Mutating an antibody against a helix-turn-helix protein

The target is a helix-turn-helix protein from Hyphomicrobiales: MTTAAQLAQWRDKAGVTPVQMAAAMGISPAIYADLEAGTLPIEPIHGVAAKWALLRIAVETHDGEIAAMDTELLQLVLAASRLIGRLGDTCG

The starting antibody Fv, numbered sequentially along each chain: VH: EVQLVESGGGLVQPGGSLRLSCAASGFDVSSSKIHWVRQAPGKGLEWVASISLSLNFPSYADSVKGRFTISADTSKNTAYLQMNSLRAEDTAVYYCARSDPYNGKRGLYPDYWGQGTLVTVSS VL: DIQMTQSPSSLSASVGDRVTITCRASQSIKKKLAWYQQKPGKAPKLLIYSASSLQSGVPSRFSGSRSGTDFTLTISSLQPEDFATYYCQQLKSLTSTFGQGTKVEIK

The two are predicted to dock like this:
Amino acid sequence: MTTAAQLAQWRDKAGVTPVQMAAAMGISPAIYADLEAGTLPIEPIHGVAAKWALLRIAVETHDGEIAAMDTELLQLVLAASRLIGRLGDTCG
Amino acid sequence: EVQLVESGGGLVQPGGSLRLSCAASGFDVSSSKIHWVRQAPGKGLEWVASISLSLNFPSYADSVKGRFTISADTSKNTAYLQMNSLRAEDTAVYYCARSDPYNGKRGLYPDYWGQGTLVTVSS
Amino acid sequence: DIQMTQSPSSLSASVGDRVTITCRASQSIKKKLAWYQQKPGKAPKLLIYSASSLQSGVPSRFSGSRSGTDFTLTISSLQPEDFATYYCQQLKSLTSTFGQGTKVEIK
Repeated sequence: MTTAAQLAQWRDKAGVTPVQMAAAMGISPAIYADLEAGTLPIEPIHGVAAKWALLRIAVETHDGEIAAMDTELLQLVLAASRLIGRLGDTCG
Repeated sequence: EVQLVESGGGLVQPGGSLRLSCAASGFDVSSSKIHWVRQAPGKGLEWVASISLSLNFPSYADSVKGRFTISADTSKNTAYLQMNSLRAEDTAVYYCARSDPYNGKRGLYPDYWGQGTLVTVSS
Repeated sequence: DIQMTQSPSSLSASVGDRVTITCRASQSIKKKLAWYQQKPGKAPKLLIYSASSLQSGVPSRFSGSRSGTDFTLTISSLQPEDFATYYCQQLKSLTSTFGQGTKVEIK
């Protein structure tokens, strides 16, 4: 379960502002601020959006450590990458 | 073939506004990162702003933050730089460039550049 | 912001000389550094990416290296067409910065 403290830690280590994190998650800055402050409950969809945001930021900055901060995300990406590789070479 | 063409430069008074365009062909701006880099006469390169529609947020140099806005229109395959509250120090040739963050490790780096458009802010 | 200190600001060399240009980052940028060549009136051209990887179509006399936060562009045998200004750029953070440039003149 993603927590408000986890969101703050992820954002800080990803090197982005709350407004940037909100944009990468596809939510308003006001909603994100409430999630990080703990005044709005964090639902499963917010955790999924945060992990998606971490992955996109990792790619855009070429910093794989950002995506590796969450074990589930890391394992999913590695497993998916192996399966996608069997469809053909997608590395260009 | 990948090409970038800047337009919209010209002479403007301090405090004025100008909108630059970066028309792209040979790739989609929706899947790339667009950068604006400027060069004052006789000076070096200065990064100004970048946008990635995939990441859904822009980035700005401190020198232009709050005055310039970078955007893109995917239907026209064009990026824009809206420049407000222009100052004499904004006088430069403005280049647009693209990178493709998903294209291996070289994708972080601007690899195709336009020829530039001159902006003159005359007091 | 990450500052890039580039040196020298200019140099003169003869055809065939080995030329080195350096950039120092104010903090770690790992290998996230590019080198560009710019000729008068032209847009910059990417030479080296990821500190040491040669861009397609760039002659093998160009090379890049890194030692900690110090980065070097080397031209192993200077040619007349290498007269240009060279810039480094850090891409570690979302806010990028360039070095101030090095003008290379051929005697």

All structures and changes in binding described here are computed predictions, and none has been checked by experiment.

Step 1 combines heavy-chain L53A + F57Y + P101I with light-chain K32R, and is predicted to bind much worse than the starting design. Heavy-chain Leu53 has no steady contact to lose, but Phe57 in CDR-H2 rests against target Gln20 and Ala23, and Pro101 in CDR-H3 lies against target Glu60 and makes a backbone hydrogen bond to His62. Light-chain Lys32 bonds to the target backbone at Thr61 and His62. The mutant cannot be placed reliably on the target, so no single mutation can be blamed.

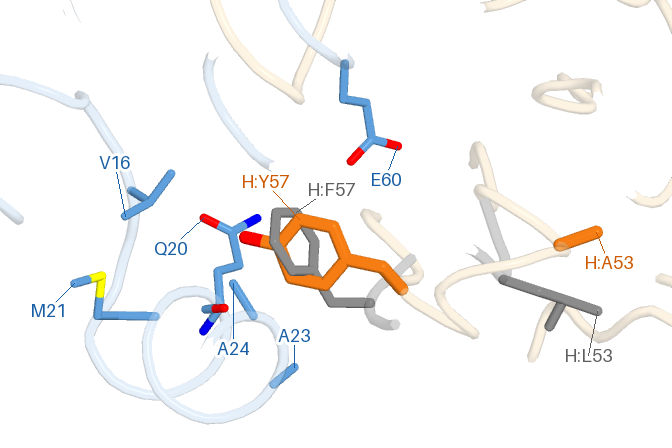
Heavy-chain F57Y + L53A near target Gln20, Ala23 and Glu60, with old side chains in gray, new ones in orange and target residues in blue. Here and below, any dashes link polar atoms that lie close in one sampled model; only those that persist from model to model count as bonds in the text.

Step 2, heavy-chain G107S + L108K in CDR-H3, is expected to hurt badly. Gly107 only grazes target His62, while Leu108 sits against Thr61 and His62. No dependable pose emerges. Putting a charge where leucine covers the target may be costly, as may losing glycine's backbone freedom.

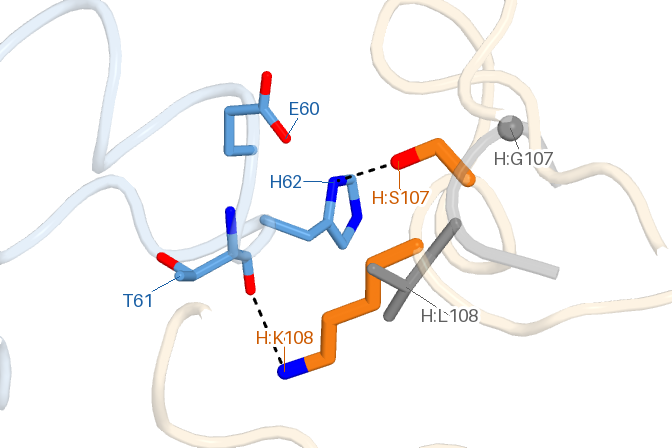
Heavy-chain L108K + G107S beside target Glu60, Thr61 and His62.

Step 3 joins heavy-chain S54Q + L55Y + P101N to light-chain L94K, and predicted binding is much weaker. Heavy-chain Ser54 makes a backbone hydrogen bond to target Arg56, Leu55 nestles against Arg56, Ile57 and Glu60, and light-chain Leu94 touches Thr61. Together with heavy-chain Pro101, these all become larger or more polar. That plausibly spoils the fit, though the new contacts are too uncertain to read.

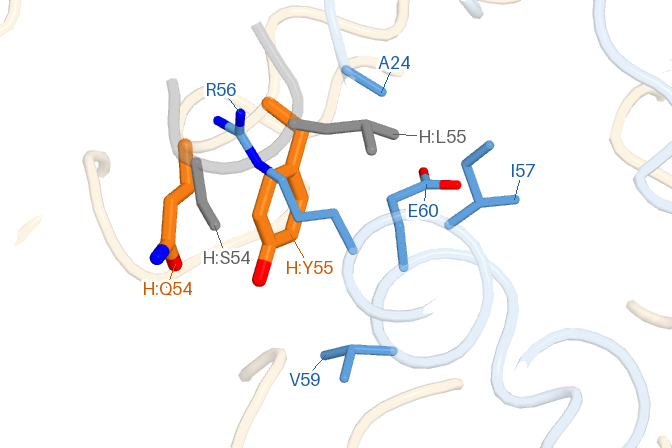
Heavy-chain L55Y + S54Q near target Arg56, Ile57 and Glu60.

In step 4, heavy-chain L55R + F57Y, the predicted effect is strongly negative. Arginine at 55 could in principle pair with target Glu60, but it also brings a positive charge toward target Arg56, while tyrosine adds a hydroxyl to a ring that lies against Gln20 and Ala23. Again the model settles on no clear arrangement.

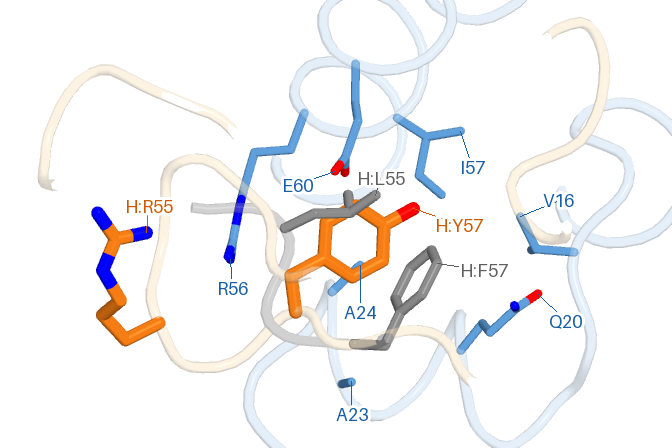
Heavy-chain F57Y + L55R among target Gln20, Ala23, Arg56 and Glu60.

Step 5, heavy-chain S54D + L108Y, is predicted to bind far worse. An aspartate near target Arg56 looks attractive, but Ser54 bonds to that residue through the backbone, and a side chain there need not point at it. Tyrosine may also be too bulky for Leu108's place by target Thr61 and His62. Without a trustworthy pose, both remain guesses, and the starting design is still the current lead.

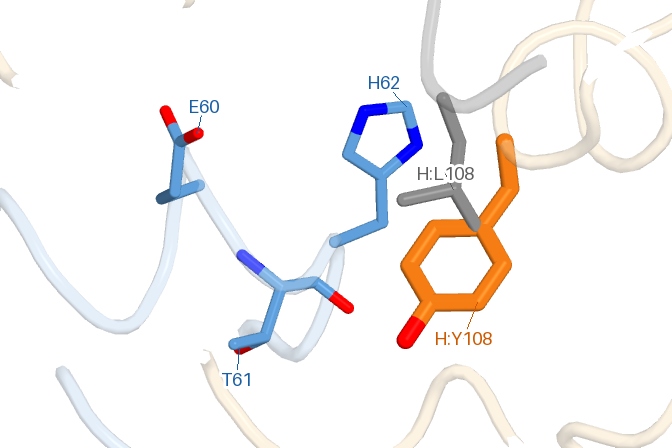
Heavy-chain L108Y beside target Glu60, Thr61 and His62.

Step 6, heavy-chain N56A + F57L + P58I + K105P, is expected to help. Ala56 gives up asparagine's hydrogen bond to the backbone of target Ala23. Leu57 lies against target Ile57 and Glu60, where phenylalanine met Gln20 and Ala23. Ile58 gains a backbone hydrogen bond to target Gln20, perhaps because it has the amide hydrogen that proline lacks. Pro105, like the lysine, only brushes His62.

Elsewhere, heavy-chain Lys33 gains a salt bridge to target Glu60 and Leu55 reaches Val59, while Pro101 loses its packing against Glu60. CDR-H2 seems to have reseated, although the credit cannot be divided. All four mutations enter the current lead.

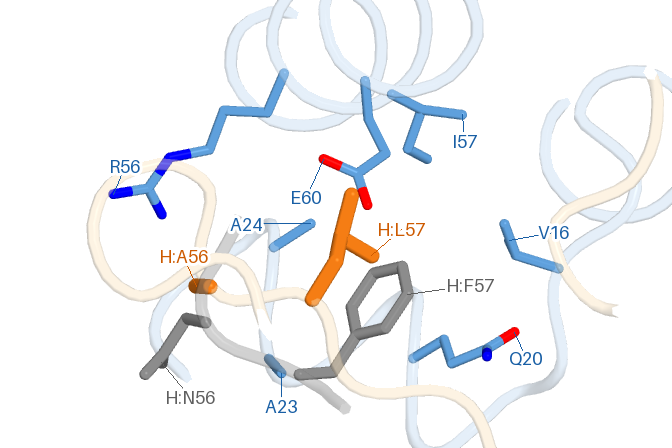
Heavy-chain F57L + N56A near target Gln20, Ala23, Ile57 and Glu60.

Step 7 pairs heavy-chain L108V with light-chain L94F, and predicted binding is far weaker than the current lead's. Val108 still meets target Thr61 and His62. Phe94 in CDR-L3 keeps Thr61 but exchanges Glu60 for Val16 and Ile57. Heavy-chain Ser54 gains a hydrogen bond to Glu60, but the Lys33 salt bridge disappears, and heavy-chain Leu55 and Leu57 leave target Val59 and Ile57 for Ala24 and Gln20. The larger ring may be displacing its neighbors.

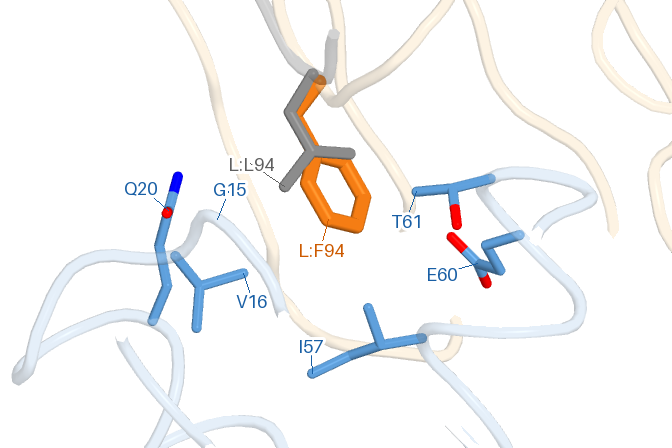
Light-chain L94F among target Val16, Ile57, Glu60 and Thr61.

Step 8, heavy-chain G104A + G107N, is expected to hurt severely. Both glycines barely reach target His62, and the mutant has no reliable pose, so the contacts do not explain the result. One possibility is that CDR-H3 needs a backbone shape at 107 that glycine adopts most easily.

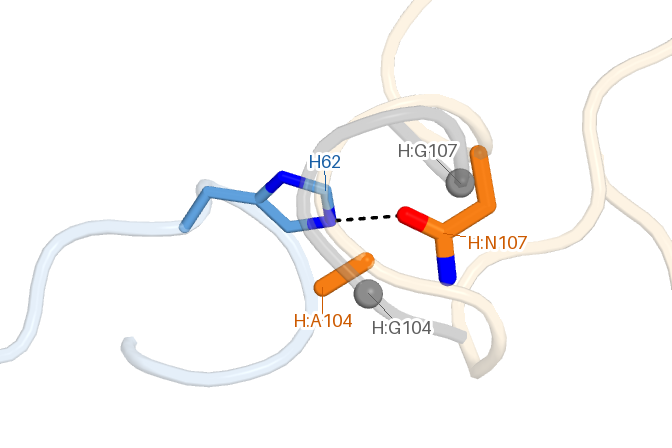
Heavy-chain G107N + G104A near target His62.

With step 9, heavy-chain S54L + N103P, the predicted effect is again strongly negative, and the complex is poorly defined. Asn103 only skims target His62, but proline could constrain its loop. Ser54, with its backbone bond to target Arg56, has now been replaced by polar, acidic and nonpolar residues. Its small size may matter, though it has never been changed alone.

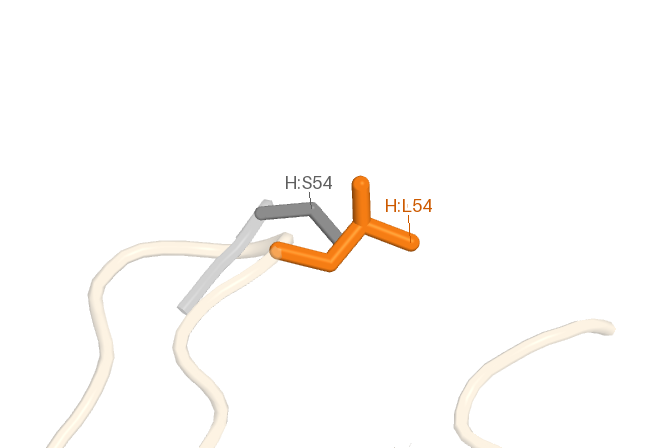
Heavy-chain S54L, with no target residue close enough to be drawn.

Step 10, heavy-chain S32N + P101I, is predicted to bind better. Position 32 in CDR-H1 has no steady target contact before or after. Pro101 lies against target Val59 and makes a backbone hydrogen bond to His62, whereas Ile101 only grazes Val59, Glu60 and His62. The gains appear elsewhere: heavy-chain Gly104 forms a backbone hydrogen bond to His62, and light-chain Leu94 reaches target Val16. The benefit may therefore come through loop shape. Both mutations join the current lead, showing that P101I's presence in step 1 was no reason to discard it.

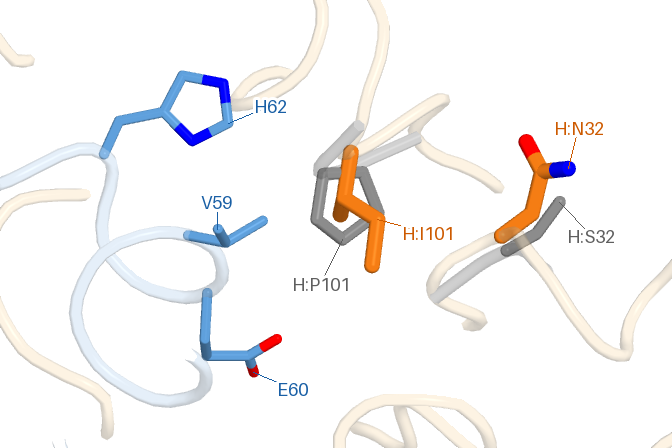
Heavy-chain P101I + S32N, with target Val59, Glu60 and His62.

Step 11 combines heavy-chain L57F + P105E + L108P with light-chain L94P, and predicted binding is weaker. Phe57 adds target Val16 and Gln20 to leucine's contacts, and Glu105 stays at the fringe of His62. Pro108, however, loses Thr61 and a backbone hydrogen bond to His62, while light-chain Pro94 lets go of Val16 and Glu60 and scarcely reaches Thr61. These losses probably outweigh the ring's wider reach.

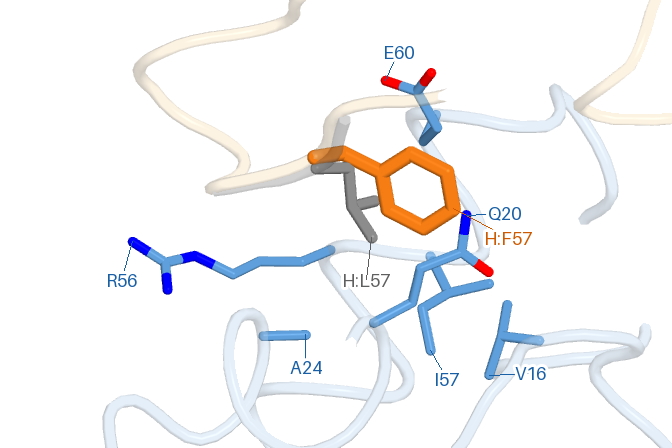
Heavy-chain L57F among target Val16, Gln20, Ile57 and Glu60.

Step 12, heavy-chain L57Q + L108K with light-chain K92N + L94Y, is predicted to bind much worse. Gln57 bonds to the backbone of target Gln20 but leaves Ile57, and Lys108 bonds to the backbone of Glu60 but leaves Thr61. In the light chain, Asn92 loses a faint contact with target Asp63, Lys32 gains a salt bridge to it, and Tyr94 extends to Gln20. Meanwhile heavy-chain Ile58 and Ser59 lose their hydrogen bonds to Gln20, and Lys33 stops packing against Glu60. The new polar contacts apparently do not repay what they displace.

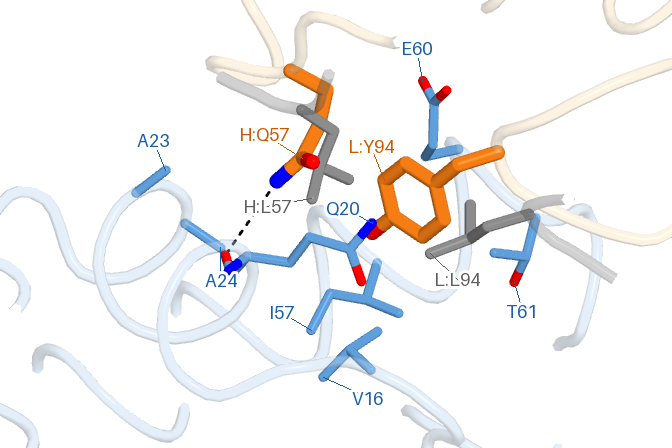
Light-chain L94Y and heavy-chain L57Q near target Gln20, Ile57, Glu60 and Thr61.

For step 13, heavy-chain G104P with light-chain L94I, the predicted effect is positive. Pro104 lies against target His62 in place of glycine's backbone hydrogen bond. Light-chain Ile94 keeps Glu60 but releases Val16 and Thr61, and heavy-chain Ile101 now settles against Glu60. Proline may hold CDR-H3 in a useful shape, and isoleucine stays compact and nonpolar, but their effects cannot be separated. Both are carried into the current lead.

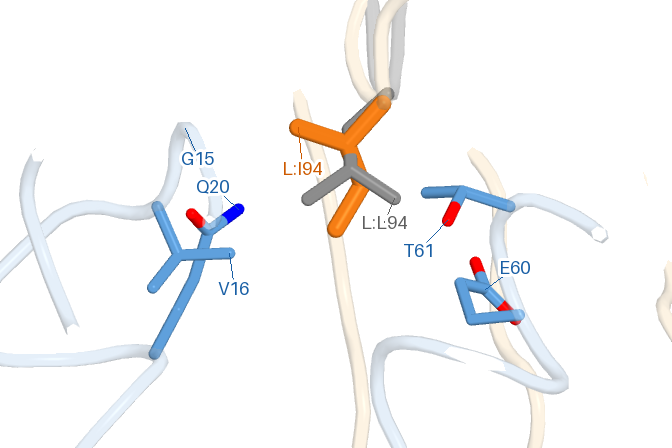
Light-chain L94I near target Val16, Glu60 and Thr61.

Step 14, heavy-chain I58P + I101P, restores two original prolines and is expected to hurt greatly. Pro58 loses the backbone hydrogen bond to target Gln20. Pro101 keeps the one to His62 but moves from Glu60 to Val59. Light-chain Ile94 regains target Thr61, yet heavy-chain Ser54 loses its bond to Arg56. This suggests that at least one of these isoleucines contributes to the earlier gains.

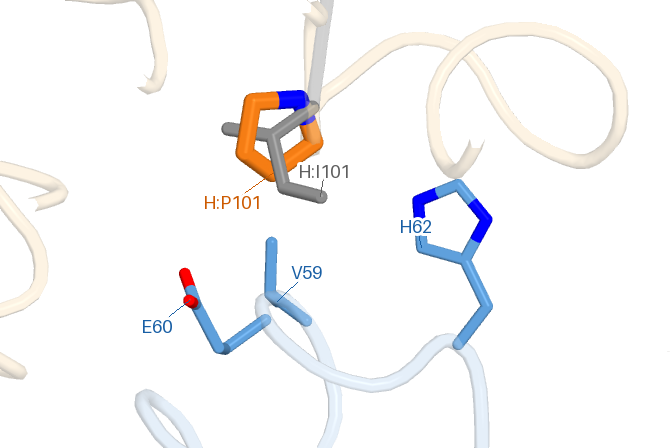
Heavy-chain I101P beside target Val59, Glu60 and His62.

In step 15, heavy-chain L55F + L57F, predicted binding is far weaker. Phe55 keeps target Arg56 but trades Val59 and Glu60 for Ala24. Phe57 keeps Gln20 and Glu60 but trades Arg56 and Ile57 for Val16. The bond from heavy-chain Ser54 to Arg56 goes too, as does light-chain Ile94's contact with Glu60. The rings seem to fit this helix less closely than leucines do.

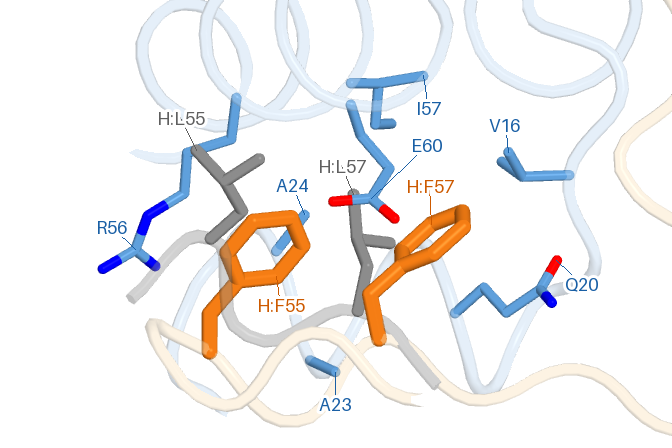
Heavy-chain L57F + L55F among target Val16, Ala24, Arg56 and Glu60.

The best design is the one from step 13, which has a confidently modelled interface and is predicted to bind far better than the start. It carries heavy-chain S32N + N56A + F57L + P58I + P101I + G104P + K105P and light-chain L94I.

Its sequence is: VH: EVQLVESGGGLVQPGGSLRLSCAASGFDVSSNKIHWVRQAPGKGLEWVASISLSLALISYADSVKGRFTISADTSKNTAYLQMNSLRAEDTAVYYCARSDIYNPPRGLYPDYWGQGTLVTVSS VL: DIQMTQSPSSLSASVGDRVTITCRASQSIKKKLAWYQQKPGKAPKLLIYSASSLQSGVPSRFSGSRSGTDFTLTISSLQPEDFATYYCQQLKSITSTFGQGTKVEIK

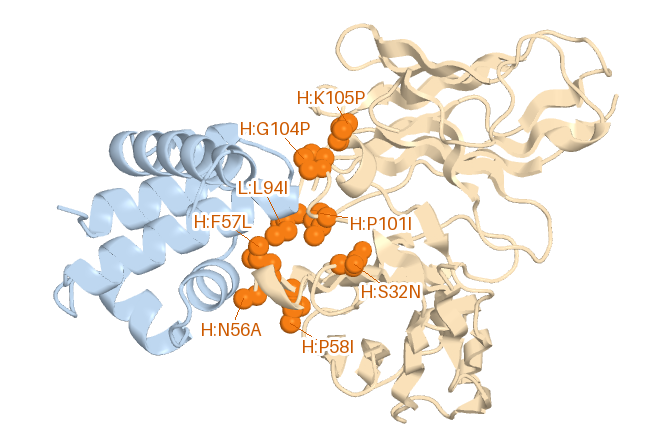
The whole final complex, with the target in pale blue, the antibody in pale orange and side chains that differ from the start as orange spheres.

The predictions favor a binder that surrounds target Glu60, with a salt bridge from heavy-chain Lys33, a hydrogen bond from Ser52, and aliphatic side chains at heavy-chain 55, 57 and 101 and light-chain 94. Leucines at 55 and 57 also cover the target helix from Arg56 to Val59, with heavy-chain Tyr102 against Val59. A small Ser54 holds target Arg56 through a backbone bond, while heavy-chain Ile58 and Ser59 bond to Gln20. Around target Thr61 and His62, the favored partners are heavy-chain Pro104 and Leu108, a backbone bond from Ile101, and light-chain Lys32. Light-chain Lys92 and Lys30 supply positive charges for target Asp63 and Glu65.

The predictions disfavor designs that put aromatic or polar side chains at heavy-chain 55 and 57 or light-chain 94, replace heavy-chain Ser54, Gly107 or Leu108, or return prolines to both 58 and 101. Because every mutation was tested alongside others, these are patterns rather than rules for single positions.